# Replacements in an antibody Fv against a bacterial cytoplasmic protein

A phenylalanine on one strand of this bacterial cytoplasmic protein offers its ring to the antibody, with a second aromatic ring next door and a largely polar loop just before it.

Target sequence: MGIKELLPIGSVVLLEGGEKKLMIFGIKQTADDVEYDYIGVIYPEGNLGNDQGQFFFQHEDIKEVIFKGYEDDERENFIGRLADFYAKQG

Starting antibody Fv: VH: QVQLQESGPGLVKPSETLSLTCTVSGGSIRYHFWSWVRQPPGKGLEWIGYIFYSGGTYYNPSLKSRLTISVDMSKSQFSLTLSSATAADTAVYYCARIMLEDPGFALDYWGQGTLVTVSS VL: DIVMTQSPLSLPVTPGEPASISCRSSQSLVSSNGFTFLAWYLQKPGQSPQLLIYLASDRASGVPDRFSGSGSGTDFTLKISRVEAEDVGVYYCMQVLTRPETFGQGTRLEIK

Folding the sequences together gives this model.
Amino acid sequence: MGIKELLPIGSVVLLEGGEKKLMIFGIKQTADDVEYDYIGVIYPEGNLGNDQGQFFFQHEDIKEVIFKGYEDDERENFIGRLADFYAKQG
Amino acid sequence: QVQLQESGPGLVKPSETLSLTCTVSGGSIRYHFWSWVRQPPGKGLEWIGYIFYSGGTYYNPSLKSRLTISVDMSKSQFSLTLSSATAADTAVYYCARIMLEDPGFALDYWGQGTLVTVSS
Amino acid sequence: DIVMTQSPLSLPVTPGEPASISCRSSQSLVSSNGFTFLAWYLQKPGQSPQLLIYLASDRASGVPDRFSGSGSGTDFTLKISRVEAEDVGVYYCMQVLTRPETFGQGTRLEIK
């Protein structure tokens, strides 16, 4: 999946097999040497302040996009820089 | 209703790898965190680690260097391996689910437990 | 690691009377958002643990209302208003604020 096709942060999604909505708050995150497309929190509660409240997943885990997050020129510039970074890696 | 069942060898020789599998039935393995907890005979509970169904893992630092937790979604299973077993690893091993429907993050469903003895 | 300390370790009780179990944590279990990440479990003889209380005071589904949890910061209490024979077992508190998650050493409730 291309970097520019990633959902913006603030998107609210349902994952396959899940009934609790998640809100995406980060992209291209690494945990235990595995790179994930997204990191999210439970919706509507958000960050609860405990360690267990972060959910790493891939785009193909998403069953439904409930709300697509905010997009503007600043986001487009960021995602473009990120795409350039990944293109130089290989 | 979700049910969890541990399986694996009850006897492991010292220095060998302890290996267990938890089978999830009556519900989906997707979307949840899946945890391992152990209890040495006559003693208290110790958290081992958990995995999000898509692969993110978190391990107790005391075990991390020997520990792997993995998930096989096609079989509706998650697994535990603990290398270089010693007698201190003798325990009843439980698999459990972390609740997400309420933000408590407690262990709401538990397997029946399986005793693993590390002995020559 | 957050250390969880339970008292008493053994609690003999006459059926029909109240019981109270204490759990103390080495640090506050209150998150920055005001949630208290403390759970209680009962392990009946020969059984797996079962969840009783989460978020310090919320009863899990199917748990009788004679069980109640309370507490502040580092001091927590599980109360049973009227002990029944089926309540026999070992009670554990557990913190789920900070990894690694940790349990108390257990309180054995017995009928005397």

All structures and outcomes here are model predictions, untested by experiment. Numbering runs sequentially along each chain. Antibody residues are marked heavy-chain or light-chain, and unmarked residues belong to the target.

That phenylalanine is F55, which the heavy chain surrounds, while the light chain mainly grips the loop from N47 to Q52. Each candidate is built on, and compared with, the working design, the best so far.

## Heavy-chain G56N and light-chain T98R

With these replacements, predicted binding rises sharply. In CDR-H2, heavy-chain N56 keeps the glycine's backbone hydrogen bond to Y36 and adds a side chain against F56. In CDR-L3, light-chain T98 only grazes D51 and Q52, whereas arginine forms a salt bridge with D51 and a hydrogen bond to the G49 backbone. Either could drive the gain, and both enter the working design.

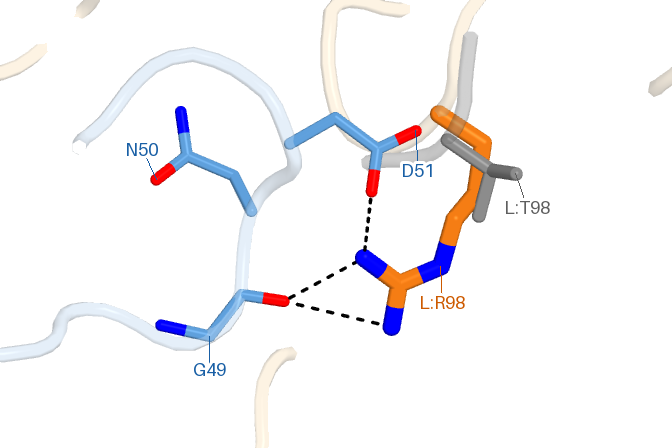
Light-chain T98R beside G49, N50 and D51, with the old side chain gray, the new one orange and target residues blue. Only one of the repeated predictions is pictured each time, with dashes for its possible hydrogen bonds; some don't hold up in repeat predictions, and the text doesn't count them.

## Heavy-chain G55D and P103L

If you make these replacements, predicted binding stays about level. Heavy-chain D55 gains a backbone hydrogen bond to Y36. In CDR-H3, leucine rests against I42, E45 and L48, which proline only brushes. The extra contact brings no net benefit, so neither is kept.

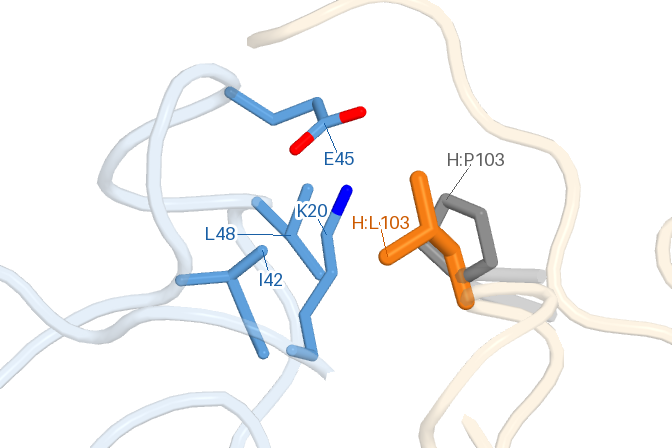
Heavy-chain P103L with K20, I42, E45 and L48.

## Heavy-chain Y53W and S54D

For this variant, modelled binding strength shrinks greatly. Heavy-chain Y53 lies loosely near L15, E16 and D61, and heavy-chain S54 hydrogen-bonds to the F56 backbone. The new complex cannot be placed reliably, so any explanation is tentative: tryptophan may crowd the site, or nearby acids may repel aspartate.

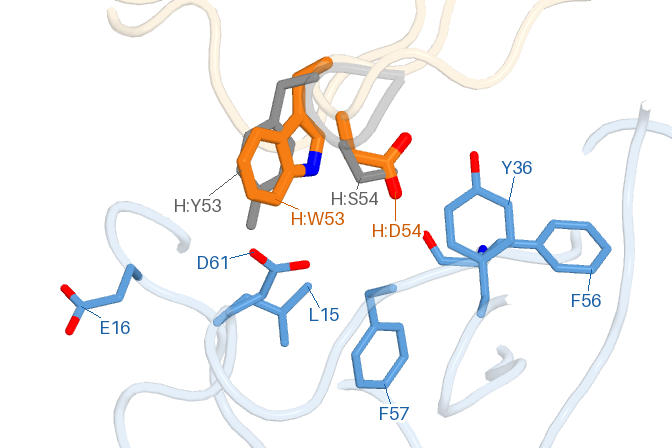
Heavy-chain Y53W and S54D with L15, E16, Y36, F56, F57 and D61.

## Light-chain S31F and L97I

Predicted binding under these replacements is impaired. In CDR-L1, light-chain F31 lies against G49 and N50 but lacks the serine's hydrogen bond to the L48 backbone. Light-chain I97 retains leucine's contacts with N50 and D51, making the lost hydroxyl the likelier cause.

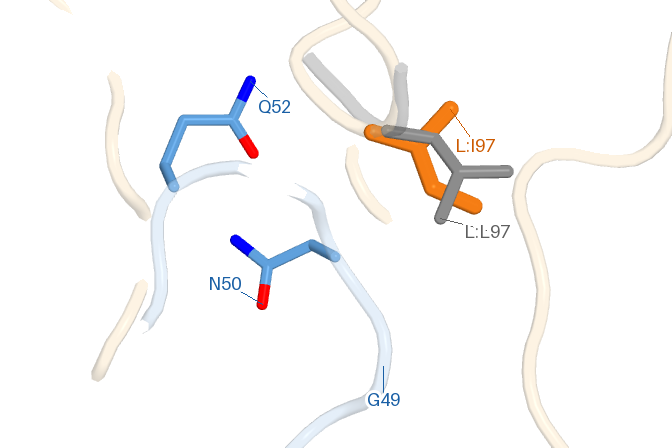
Light-chain L97I with G49, N50 and Q52.

## Heavy-chain Y53E and P103L

The computed result for this pair is weaker binding. Heavy-chain E53 finds no lasting partner, and its charge plausibly suits the neighborhood of E16 and D61 poorly. Heavy-chain L103 reaches E45 and L48, but this time not I42.

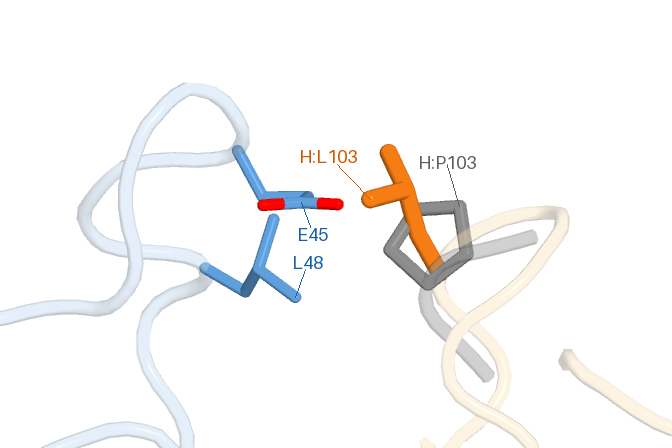
Heavy-chain P103L with E45 and L48, the old binder laid onto the new pose.

## Heavy-chain L100W and P103L

Edited this way, the antibody is expected to bind more strongly. Heavy-chain L100 touches only F55, but tryptophan's broad ring also covers K20, L22 and I42. Heavy-chain L103 lies beside it, against I42, E45 and L48. Elsewhere, heavy-chain R30 and Y53 gain polar bonds to D61.

Fuller coverage of this largely hydrophobic patch probably helps. Earlier pairs containing the leucine gave no gain, which points toward tryptophan without isolating it. Both join the working design.

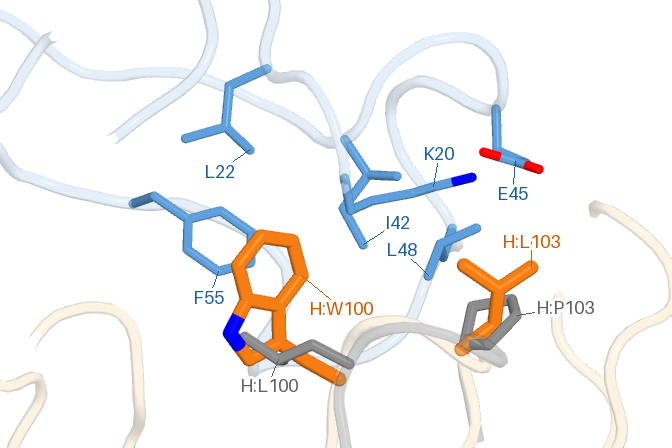
Heavy-chain L100W and P103L with K20, L22, I42, E45, L48 and F55.

## Heavy-chain F33Y

With this CDR-H1 replacement, predicted binding holds roughly steady. The ring stays against F55, and the added hydroxyl bonds to the Q52 and Q54 backbones. Those bonds may merely repay the cost of shedding water. The working design keeps phenylalanine.

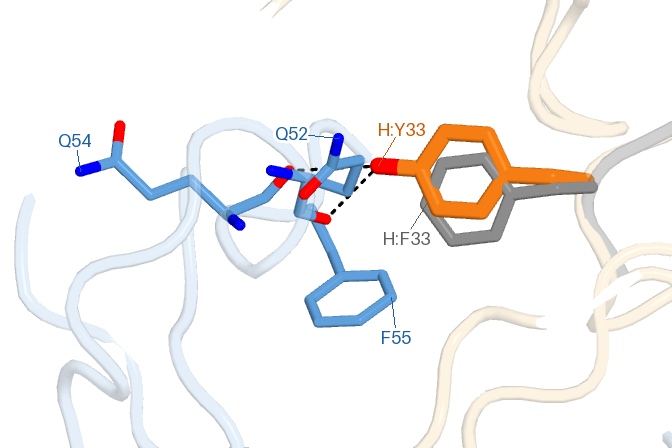
Heavy-chain F33Y with Q52, Q54 and F55.

## Heavy-chain F105H and light-chain R99L

Make these replacements and predicted binding goes down steeply. Heavy-chain F105 nestles among I42, L48, Q52, G53 and F55, while light-chain R99 holds D51. No trustworthy arrangement emerges for the variant. Polar histidine may suit that greasy hollow badly, but this pair alone cannot assign the blame.

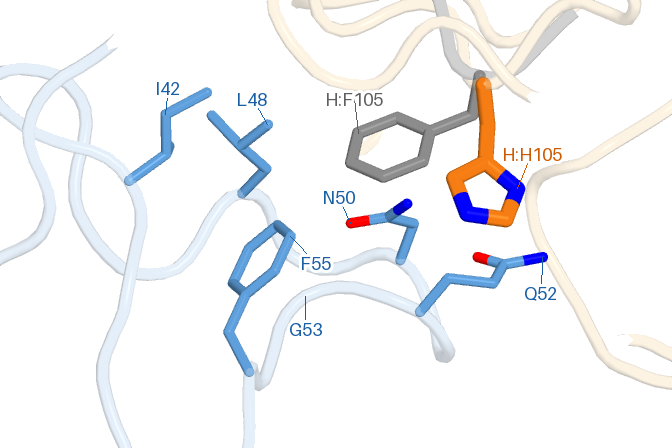
Heavy-chain F105H with I42, L48, N50, Q52, G53 and F55.

## Heavy-chain F52Y and L103I

For this variant, computed binding strength falls a long way. Heavy-chain F52 touches both F55 and F56, but tyrosine keeps only F55. Heavy-chain I103 meets the same residues as leucine. Heavy-chain Y31 also loses its bonds to the E19 and K20 backbones, suggesting that the new hydroxyl or the branching of isoleucine shifts the fit.

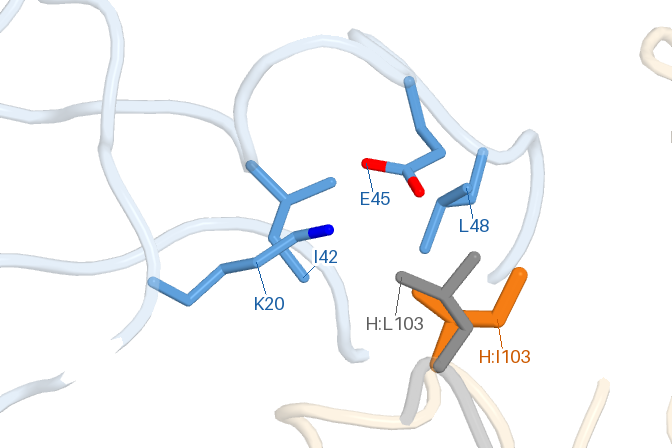
Heavy-chain L103I with K20, I42, E45 and L48.

## Light-chain R99L

Predicted binding under this replacement is improved. Leucine gives up arginine's bond to the D51 backbone, keeps its own backbone bond to D51, and rests against both D51 and Q52. With light-chain R98 already pairing with D51, a compact nonpolar neighbor may serve better than another charge.

The working design takes this replacement. The result also implicates heavy-chain F105H in the earlier steep drop.

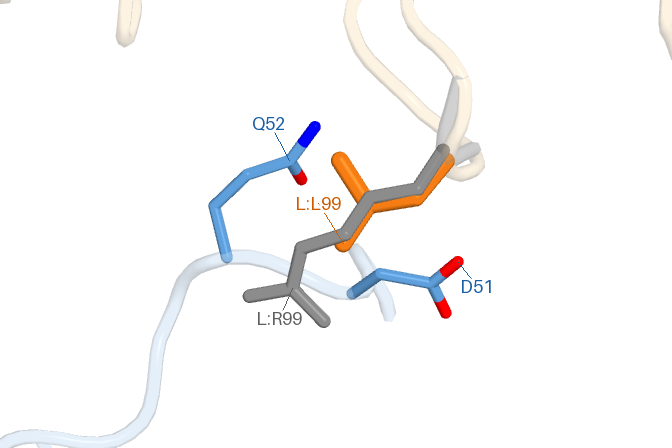
Light-chain R99L with D51 and Q52.

## Light-chain S32L and F37Y

Computation gives weaker binding for this pair. Light-chain S32 skims G49, and leucine makes no persistent contact there. Light-chain Y37 keeps N50 but loses the phenylalanine's contact with L48, perhaps because a hydroxyl sits poorly beside that nonpolar side chain.

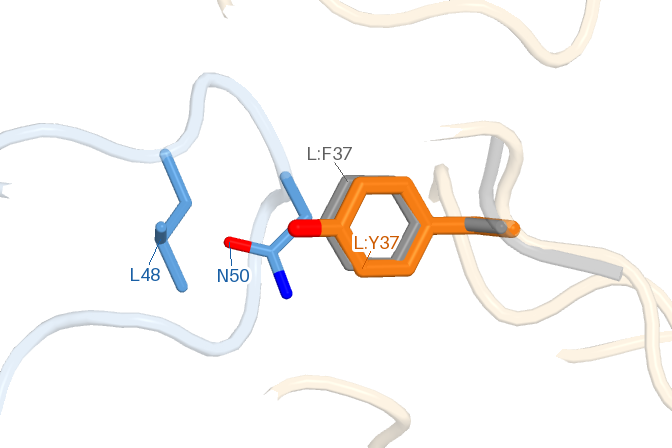
Light-chain F37Y with L48 and N50.

## Heavy-chain S54R

So edited, the antibody is predicted to bind less strongly. Arginine forms salt bridges with E60 and D61, but the serine's bond to the F56 backbone disappears, as does the contact of heavy-chain F52 with F56. Exposed salt bridges often contribute little, and here they apparently cannot offset a looser hold on the strand.

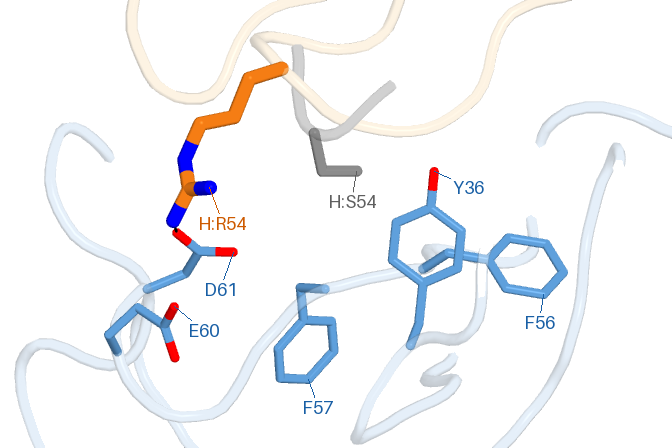
Heavy-chain S54R with Y36, F56, F57, E60 and D61.

## Heavy-chain G55D and light-chain F35Y

With these replacements, modelled binding drops. Heavy-chain D55 again bonds through its backbone to Y36, and light-chain Y35 meets L48 as phenylalanine does. However, heavy-chain F52, Y53 and T57 lose their respective contacts with F56, D61 and D32, hinting that CDR-H2 is disturbed.

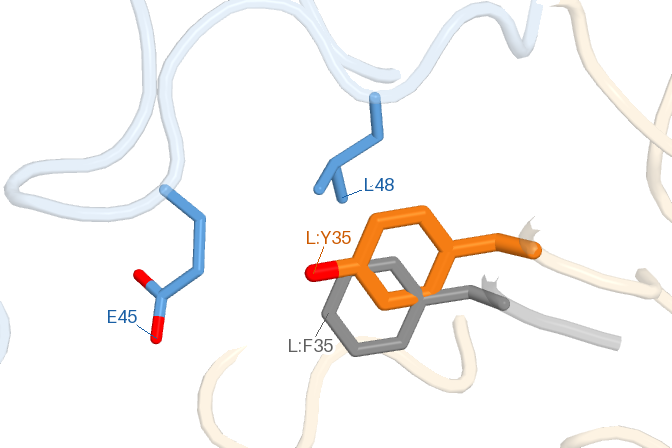
Light-chain F35Y with E45 and L48.

## Heavy-chain G55D and light-chain N33A

If you make this pair, expected binding goes down. Light-chain A33 still touches L48 but cannot supply the asparagine's hydrogen bond to the N47 backbone. Heavy-chain D55 bonds to Y36, while heavy-chain contacts with F56 and D61 are lost. Either replacement could be responsible.

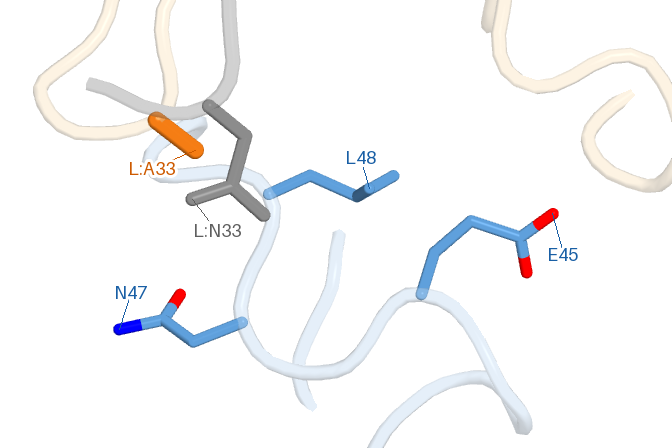
Light-chain N33A with E45, N47 and L48.

## Heavy-chain S54R and G55D

For this variant, predicted binding strength shrinks. Heavy-chain R54 bridges to E60 and D61, and heavy-chain D55 touches V34 and hydrogen-bonds to Y36. As with arginine alone, heavy-chain positions 52 and 54 let go of F56, and the added polar contacts do not appear to compensate.

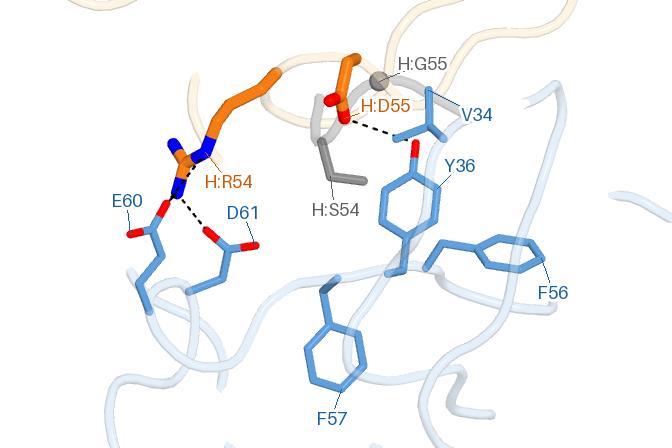
Heavy-chain S54R and G55D with V34, Y36, F56, F57, E60 and D61.

## Heavy-chain R30P and light-chain S31Y

Computed binding under these replacements is severely impaired. Heavy-chain P30 forfeits the salt bridge with D61 and may reshape CDR-H1. Light-chain Y31 lies against L48 and G49 but, like phenylalanine before it, loses the serine's backbone hydrogen bond. Both losses probably matter, though their shares are unknown.

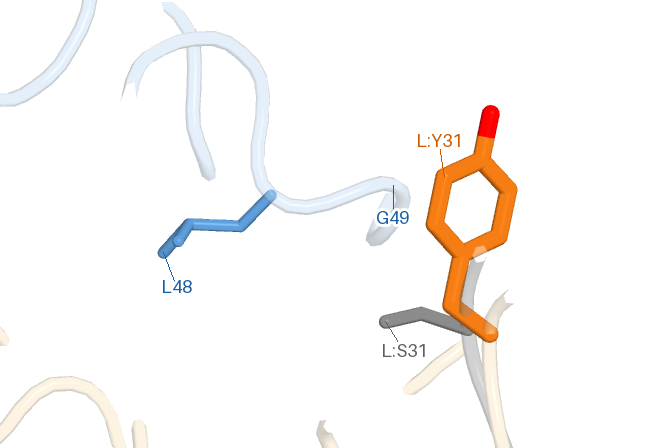
Light-chain S31Y with L48 and G49.

## What the target wants from a binder

The best design carries heavy-chain G56N, L100W and P103L with light-chain T98R and R99L. It is predicted to bind far better than the starting antibody, through a confidently modelled interface.

Final sequence: VH: QVQLQESGPGLVKPSETLSLTCTVSGGSIRYHFWSWVRQPPGKGLEWIGYIFYSGNTYYNPSLKSRLTISVDMSKSQFSLTLSSATAADTAVYYCARIMWEDLGFALDYWGQGTLVTVSS VL: DIVMTQSPLSLPVTPGEPASISCRSSQSLVSSNGFTFLAWYLQKPGQSPQLLIYLASDRASGVPDRFSGSGSGTDFTLKISRVEAEDVGVYYCMQVLRLPETFGQGTRLEIK

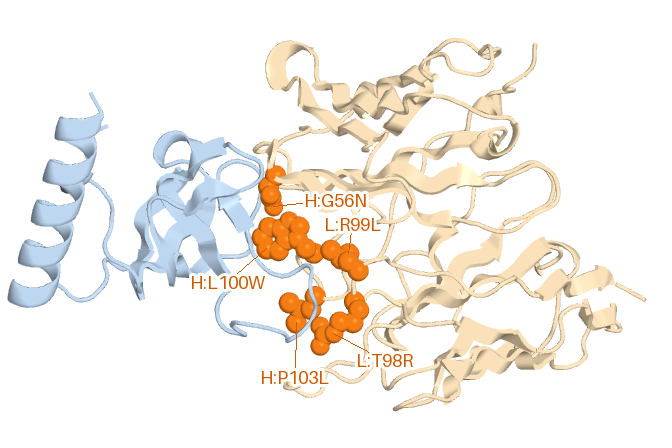
The final complex, with the target pale blue, the binder pale orange and side chains that differ from the start as orange spheres.

The predictions favor nonpolar coverage of F55, I42 and L48, with tryptophan at heavy-chain 100, leucine at 103 and phenylalanine at 52 and 105. Heavy-chain 33 accepts phenylalanine or tyrosine. Around D51, they favor arginine at light-chain 98 beside leucine at 99.

Small polar side chains suit the exposed target backbone: heavy-chain S54 at F56, and light-chain S31 and N33 at L48 and N47. Heavy-chain N56 lies against Y36 and F56, while heavy-chain R30 and Y53 hold D61.

The predictions argue against bulky rings at light-chain 31, acids at heavy-chain 53 or 54, and histidine at heavy-chain 105, although these appear only in pairs. No candidate with aspartate at heavy-chain 55 comes out ahead. Avoid trading the hold on F56 for outlying salt bridges.